Designing a nanobody against photoactive yellow protein

The target is photoactive yellow protein from Corallococcus: MESLDALIQRVDGMSELELDHLPLGMIQLDGQGRILKFNRTEASLARIQAREQIGKNFFYDVAPCTRVRQFFGLFQEGVREKKLYQTFGFVFRFAHGARHVAITLFYSDKTESVWVLVSDKKTPDAR

The starting nanobody, numbered sequentially rather than by an antibody scheme: DVQLQASGGGSVQAGGSLRLSCVASQNSAYFSEVGWYRQVPGSQRERVALIQLGKPTYAGSVEGRFTISRDNAKNSIYLQMNNLKPEDSAVYYCRAVWWETYWGQGTQVTVSS

Computed backbone of the complex, before any changes:
Amino acid sequence: MESLDALIQRVDGMSELELDHLPLGMIQLDGQGRILKFNRTEASLARIQAREQIGKNFFYDVAPCTRVRQFFGLFQEGVREKKLYQTFGFVFRFAHGARHVAITLFYSDKTESVWVLVSDKKTPDAR
Amino acid sequence: DVQLQASGGGSVQAGGSLRLSCVASQNSAYFSEVGWYRQVPGSQRERVALIQLGKPTYAGSVEGRFTISRDNAKNSIYLQMNNLKPEDSAVYYCRAVWWETYWGQGTQVTVSS
Repeated sequence: MESLDALIQRVDGMSELELDHLPLGMIQLDGQGRILKFNRTEASLARIQAREQIGKNFFYDVAPCTRVRQFFGLFQEGVREKKLYQTFGFVFRFAHGARHVAITLFYSDKTESVWVLVSDKKTPDAR
Repeated sequence: DVQLQASGGGSVQAGGSLRLSCVASQNSAYFSEVGWYRQVPGSQRERVALIQLGKPTYAGSVEGRFTISRDNAKNSIYLQMNNLKPEDSAVYYCRAVWWETYWGQGTQVTVSS
């Protein structure tokens, strides 16, 4: 897999098909948290339909567990400052269970959007 | 979990070179930031170099002499240190950020005049 920083430099130019073939979850949000893109990798892991998420608010409609300082707070500050690149551990809590993930938030000045990259912690280690 | 193993330190005369290595136990491609820090006894650990968004940055005291790099195929982070000075003597620690911040155990660099 290419490095995270190399991937981030090209995500704005990727088609939905290209995003769907990535091994990690990819979600693009506008400055209000509305979902612009949601790849099939994340949809499969979250057990939802990707197309049904477009236009919903990520923080209020899809993943309310993320309405905390270390996620939504970082998003809001990053949009306000037009600068965000942070990776941190998080636990998604849904009715069907918990997912332990690493989240990378990246603000793209080019598209004025925030990318949410999701790597599941249960991904096999680098053996 | 991720473990970082630092190596490559040693003793060298001023003007010499050393190459530090840091091997991650897994998945270094997912690290959003990698770096090297150093510490002299009685002082705080200071940043020497880091890579973020593919861009290396350096402390002013080492710029032009040190080069940070990473090789994700080998889960490795490197620090090439050229034109070493006695004031570069310290324990050097690698650092990586994924869902946590991870530190290597340190490797001693000693530069004699």

All structures and effects on binding here come from a model's assessment of the interface, and none is measured.

Q: What does L53W+V97Y+W98Y, in the nanobody's CDR2 and CDR3, do?

A: It badly underperforms the incumbent, here the starting design, in silico. Binder L53 originally nestles against target I8, Y85 and F106, W98 lies on target A102, and V97 grazes target T87. The mutant has no reliable placement. Added bulk at 53 or 97 may crowd the interface.

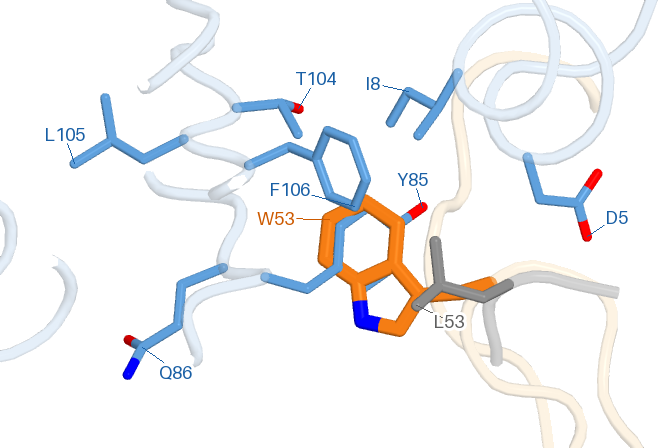
L53W overlaid on the earlier pose near target I8, Y85 and F106, with the old side chain gray, the new orange and target residues blue. Each close-up shows one of several predicted models, with close polar atoms joined by dashes; the text follows the consensus of the predictions, so the two can differ.

Q: How does A29D+S32T in CDR1 fare?

A: It is far inferior by the score. In the incumbent, A29 pairs backbones with target L4, and S32 hydrogen-bonds to target Y85 and T87. The model cannot place the mutant with confidence, and these contacts do not say why.

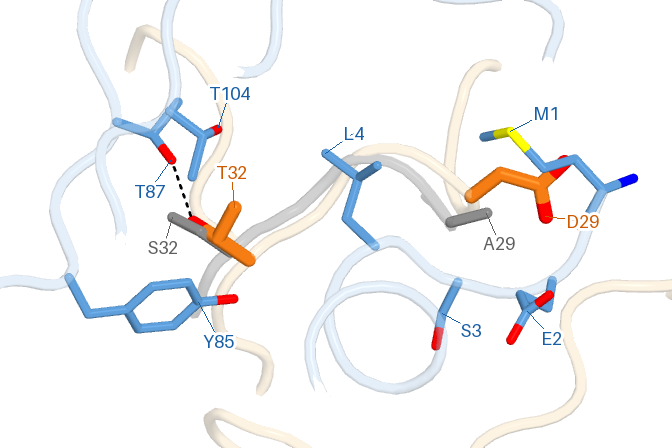
S32T and A29D with target L4, Y85 and T87.

Q: What about S32T+W99F?

A: Predicted binding is essentially unchanged. T32 keeps serine's hydrogen bonds and adds contact with target L4 and T104. In CDR3, F99 retains tryptophan's contacts with target V101 and K121, reaches A102 and D120, and bonds to the G89 backbone. More contacts need not mean a better design, and the incumbent stays.

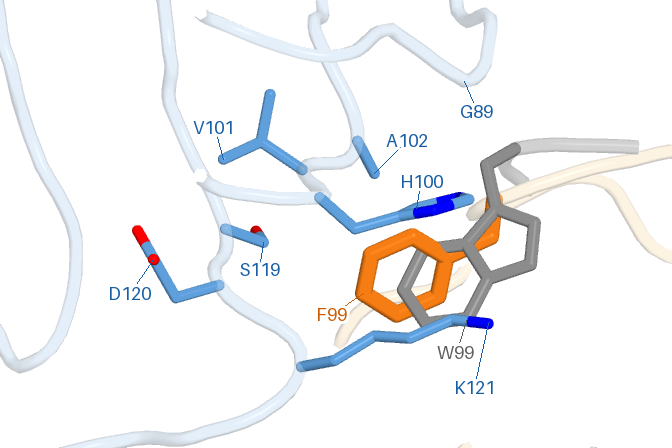
W99F among target G89, V101, A102 and K121.

Q: What follows from Q26N+S32Y+W99D?

A: Predicted binding is sharply reduced. No dependable pose emerges. Binder Q26 had no lasting contact, so suspicion falls on the others: tyrosine is much larger than serine, and aspartate puts a charge where a ring covered target V101.

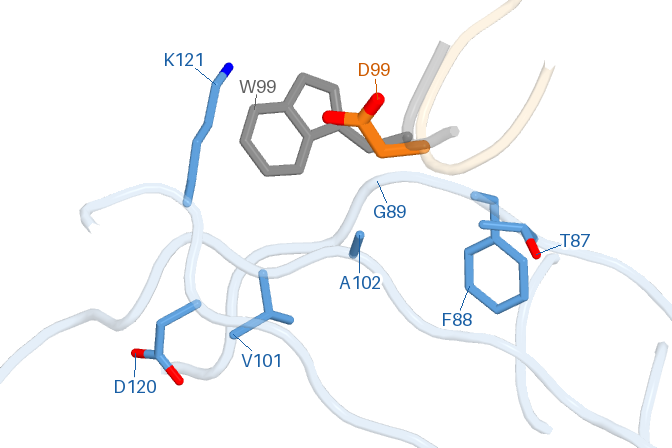
W99D overlaid on the earlier pose near target V101, D120 and K121.

Q: How does Y30H+Q52L compare?

A: It underperforms heavily in silico. Binder Y30 rested on target M1, and Q52 in CDR2 on target Y85. The mutant's position is uncertain, and either the smaller, more polar ring or the loss of glutamine's amide could be responsible.

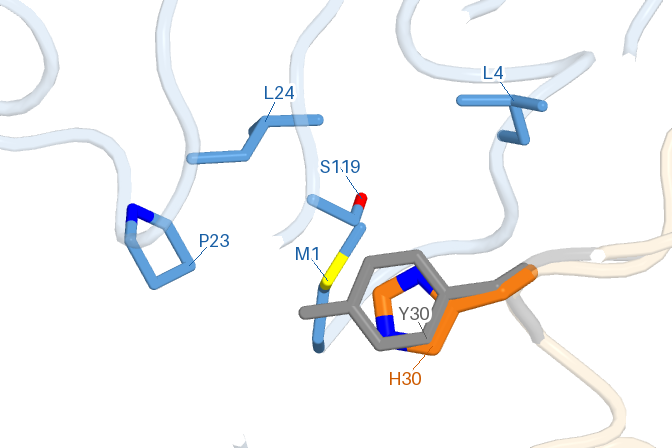
Y30H overlaid on the earlier pose near target M1, L4 and L24.

Q: What happens with A29L+S32V+W99Q?

A: By the score, it is much inferior. The model finds no convincing arrangement. Valine resembles threonine in shape but lacks a hydroxyl to offer target T87, while glutamine removes the ring beside target V101 and K121. Either loss, or leucine's bulk at 29, may matter.

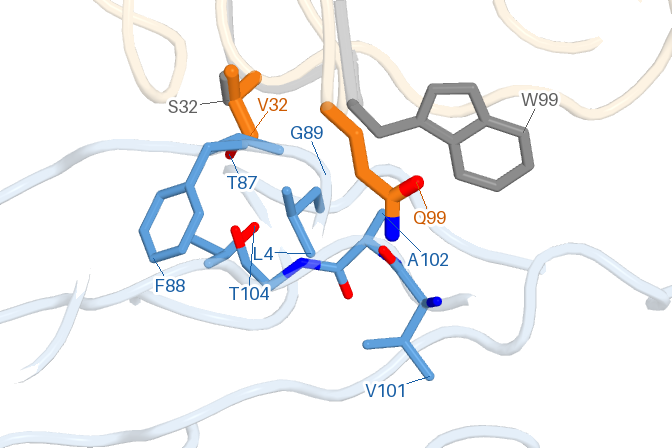
W99Q and S32V overlaid on the earlier pose near target T87, G89 and V101.

Q: And A29T+S32Y?

A: Predicted binding drops steeply. Like the earlier mutant with tyrosine at 32, this one cannot be placed reliably. The space beside target Y85 and T87 may be too tight for a ring, though that replacement is never tested alone.

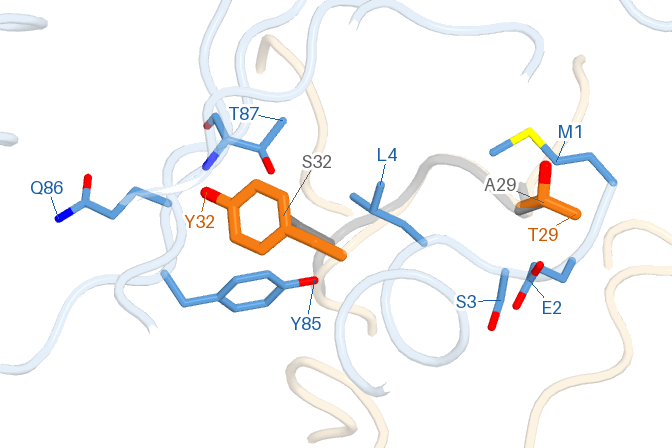
S32Y and A29T overlaid on the earlier pose near target L4, Y85 and T87.

Q: Where does A29D+V97T+W99F land?

A: It outperforms the incumbent in silico and takes its place. D29 keeps the backbone bond to target L4, despite lying near the like charge of target D125. T97, like valine, only brushes target T87. F99 bonds to the backbone of target G89 and spreads over H100, V101, A102, D120 and K121. Binder Y30 also gains target L24 and T123, and W98 gains target D120. W99F brought no gain alongside S32T, so the credit belongs to the combination.

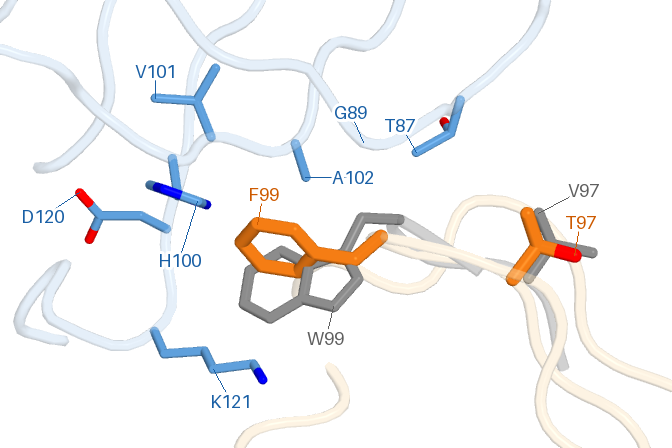
W99F and V97T with target T87, G89, H100 and V101.

Q: What is the effect of E33Q+V34L+T57D, in CDR1 and CDR2?

A: Predicted binding is greatly reduced. None of the three original residues held a steady contact, and afterwards only Q33 skims target Y85 and Q86. Binder D29 gains target E2, but Y30 loses target M1, S119 and T123, suggesting an indirect shift of CDR1.

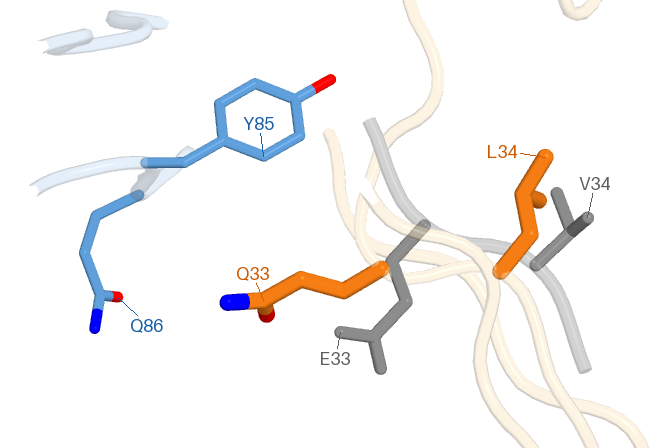
E33Q and V34L with target Y85 and Q86.

Q: What does P56E+T57D+E100D bring?

A: A large underperformance in silico. These positions have no steady target contact before or after. Binder L53 gains a backbone bond to target D5, while W98 loses target D120 and K121. T57D is shared with the previous mutant, making it a suspect, but the contacts give no direct explanation.

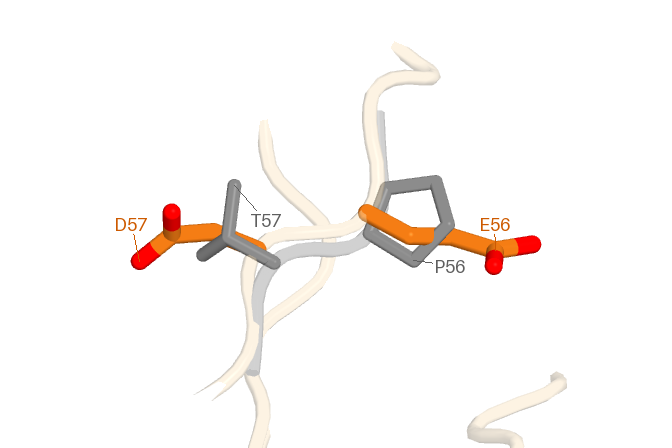
P56E and T57D, with no target residue near enough to draw.

Q: How does D29N+Y30K do?

A: It is far inferior by the score. Binder D29 paired with target L4, and Y30 lay against target M1, L24, S119 and T123. The mutant has no trustworthy pose. A flexible, charged lysine plausibly substitutes poorly for a broad ring on this partly hydrophobic patch.

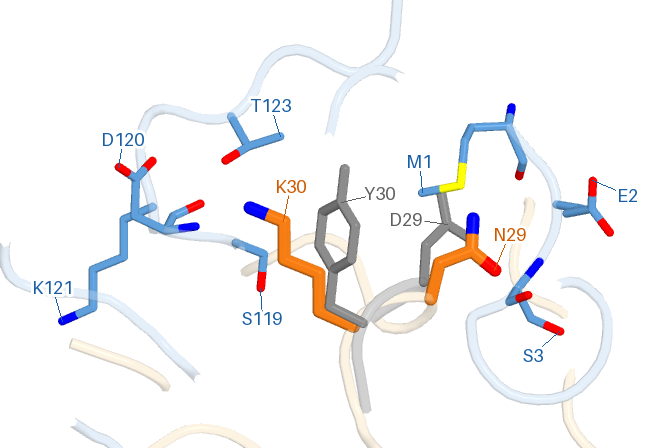
Y30K and D29N overlaid on the earlier pose near target M1, S119 and T123.

Q: What comes of Y30H+T97I+F99L?

A: Predicted binding is much reduced. Its placement is doubtful, as with the previous histidine at 30. Leucine also lacks the flat face that F99 laid along target H100 to A102, and isoleucine adds bulk by target T87. Their effects cannot be separated.

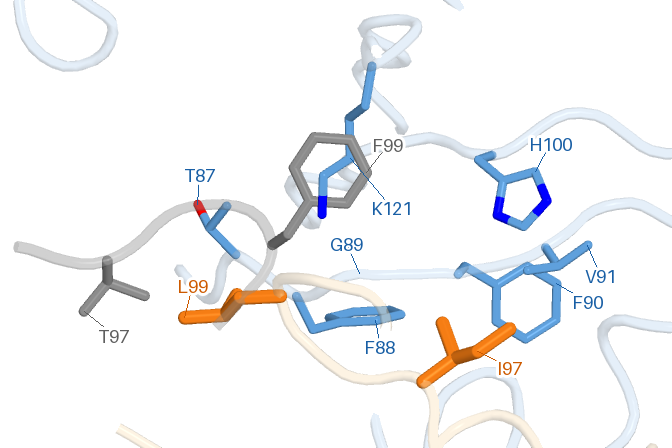
F99L and T97I with target T87, G89 and H100.

Q: What about D29A+F99W, which restores two starting residues?

A: It underperforms in silico, plainly but not drastically. The backbone bonds to target L4 and G89 survive, so neither depends on D29 or F99. However, W99 misses target H100, binder Y30 loses target L24 and T123, and W98 loses a hydrogen bond to target S119. V97T alone therefore does not reproduce the incumbent's gain.

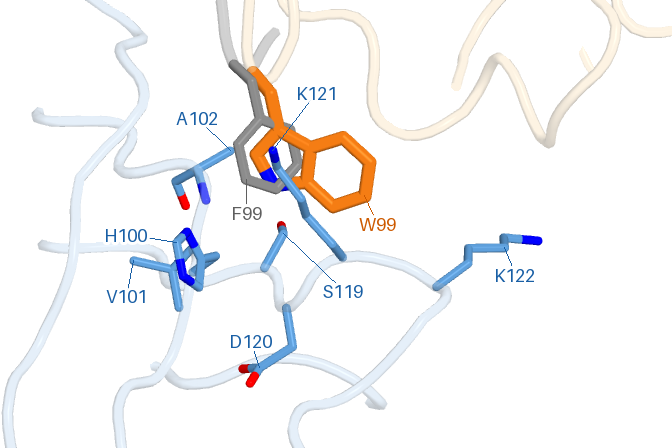
F99W among target H100, V101, A102 and K121.

Q: How does Y30F+S32D+F99I turn out?

A: By the score, it is greatly inferior. No credible pose is found. The mutant strips the hydroxyl from Y30, puts a charge where S32 bonded to target Y85 and T87, and removes the ring at 99. Any of these could be costly.

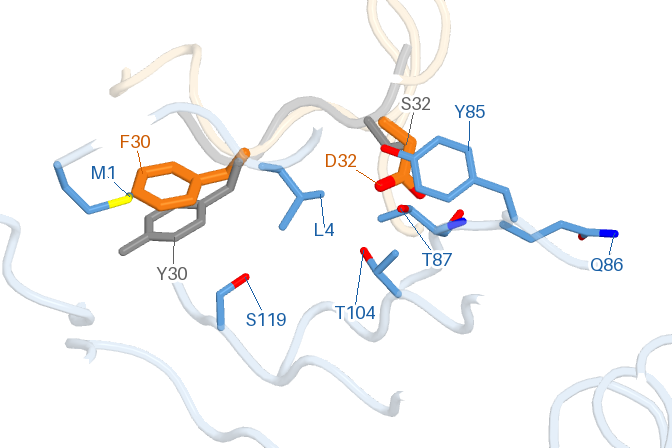
Y30F and S32D overlaid on the earlier pose near target M1, Y85 and T87.

Q: What does D29N+E33Q do?

A: Predicted binding is improved, and this becomes the incumbent. N29 preserves the backbone bond to target L4 without facing target D125 with a like charge. Position 33 has no steady contact in either form, and binder L53 gains a backbone bond to target D5. Less repulsion is a plausible reason, though both replacements remove a negative charge and neither is isolated.

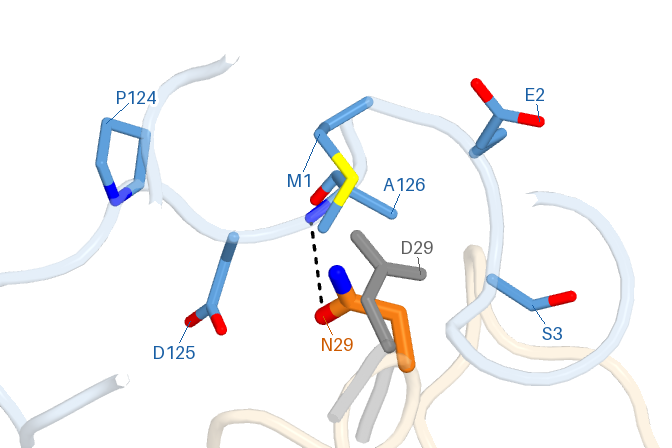
D29N with target M1, E2 and D125.

Q: What is the result of L53Y+F99Q?

A: It underperforms severely in silico. The model cannot settle on a placement. Tyrosine may overfill the site binder L53 occupied among target I8, Y85 and F106, and glutamine gives up the aromatic packing on target V101 and its neighbors.

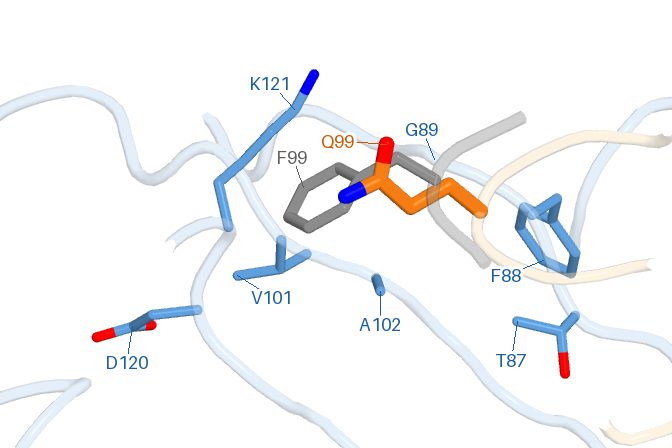
F99Q overlaid on the earlier pose near target G89, V101 and K121.

Q: How about N29D+S32T+P56E?

A: It is about level by the score, so the incumbent stays. D29 again sits near target D125, but now also touches and hydrogen-bonds to target A126. T32 adds packing on target T87, and E56 makes no steady contact. Framework residue R70 loses its salt bridge to target D5. Gains and losses may cancel.

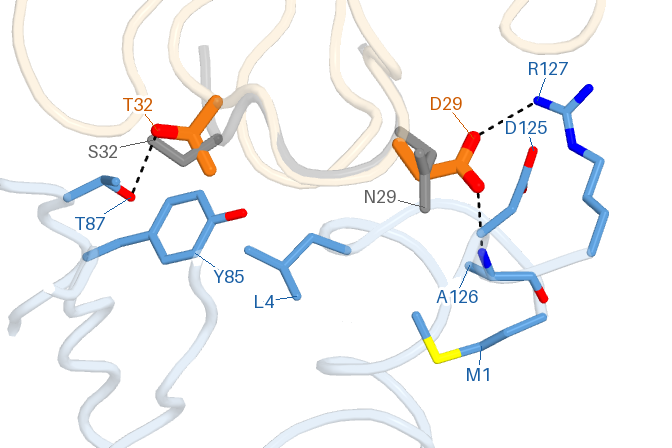
N29D and S32T with target T87, D125 and A126.

Q: What happens with N27K+I51V+F99H?

A: Predicted binding falls a long way. Binder N27 had bonded to the backbone of target T123, while I51 only grazed target D5. The mutant's pose is unreliable. Histidine may be too polar for the site at 99, though losing asparagine's bond could also matter.

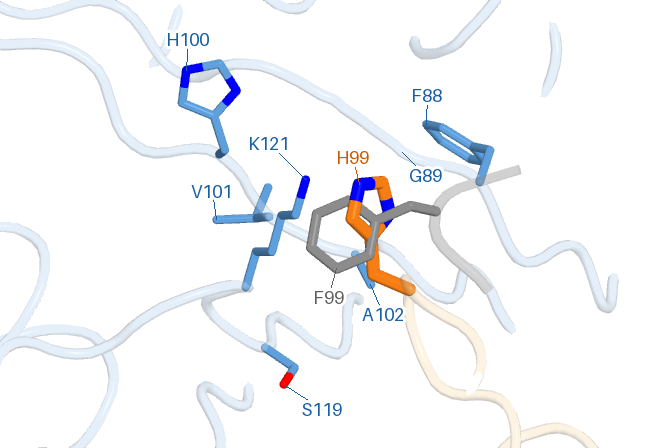
F99H near target G89, H100, V101 and K121.

Q: How does S32T+V34L fare?

A: It outperforms the incumbent in silico and is carried forward. T32 keeps serine's hydrogen bond to target T87 and its contact with Y85, and adds packing on L4 and T87. Binder Y30 also reaches target L4, although R70 loses its salt bridge to target D5. Position 34 has no steady target contact either way, but leucine might support the loop from within. Earlier mutants containing either replacement brought no gain, so the benefit appears to depend on context.

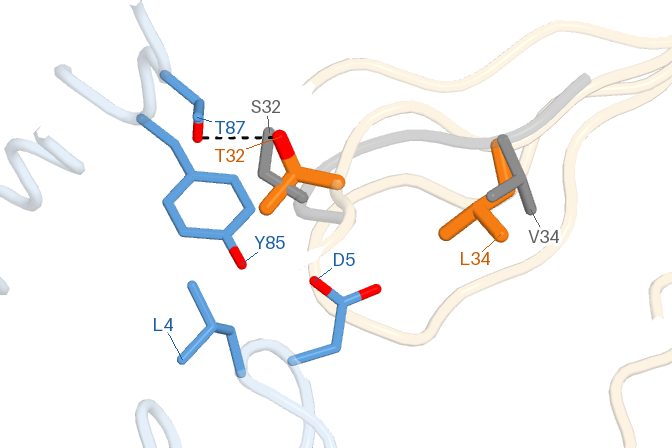
S32T and V34L with target L4, Y85 and T87.

That mutant is the best overall. It carries A29N+S32T+E33Q+V34L+V97T+W99F, has a confidently modelled interface, and is far superior to the start by the score.

Its sequence is: DVQLQASGGGSVQAGGSLRLSCVASQNSNYFTQLGWYRQVPGSQRERVALIQLGKPTYAGSVEGRFTISRDNAKNSIYLQMNNLKPEDSAVYYCRATWFETYWGQGTQVTVSS

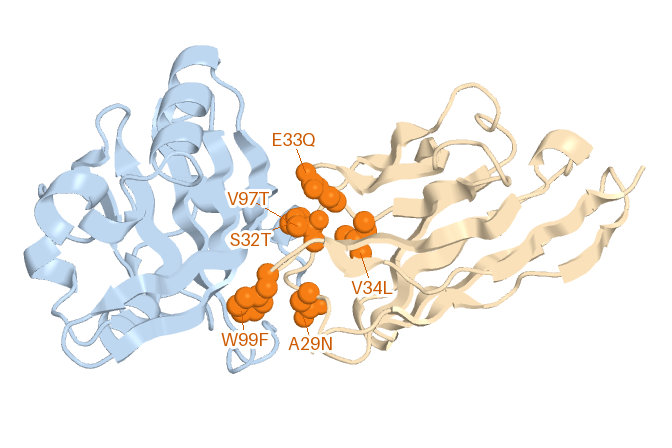
The final complex, with the target pale blue, the binder pale orange and the side chains that differ from the start as orange spheres.

For this target, the predictions favor an interface built from all three loops. In CDR1, they favor a small hydroxyl-bearing residue at 32, finally threonine, to bond with target T87 and fit against L4 and Y85. Tyrosine at 30 covers target L4, L24, S119 and T123. Position 29 pairs backbones with target L4, and neutral asparagine there avoids a like charge beside target D125, to which binder N27 hydrogen-bonds.

In CDR2, the favored design keeps leucine at 53 against target I8, Y85 and F106, with the backbones of L53 and G54 bonding to target Q9 and D5. In CDR3, it has a compact threonine at 97 against target T87, followed by two hydrophobic aromatics: W98 on target A102, D120 and K121, and F99 across target H100 to A102, its backbone paired with target G89.

The predictions disfavor mutants that put large rings at 32 or 53, replace Y30, introduce aspartate at 57, or give position 99 anything tried other than phenylalanine or tryptophan. Each of those replacements came with others, so these are patterns rather than isolated effects.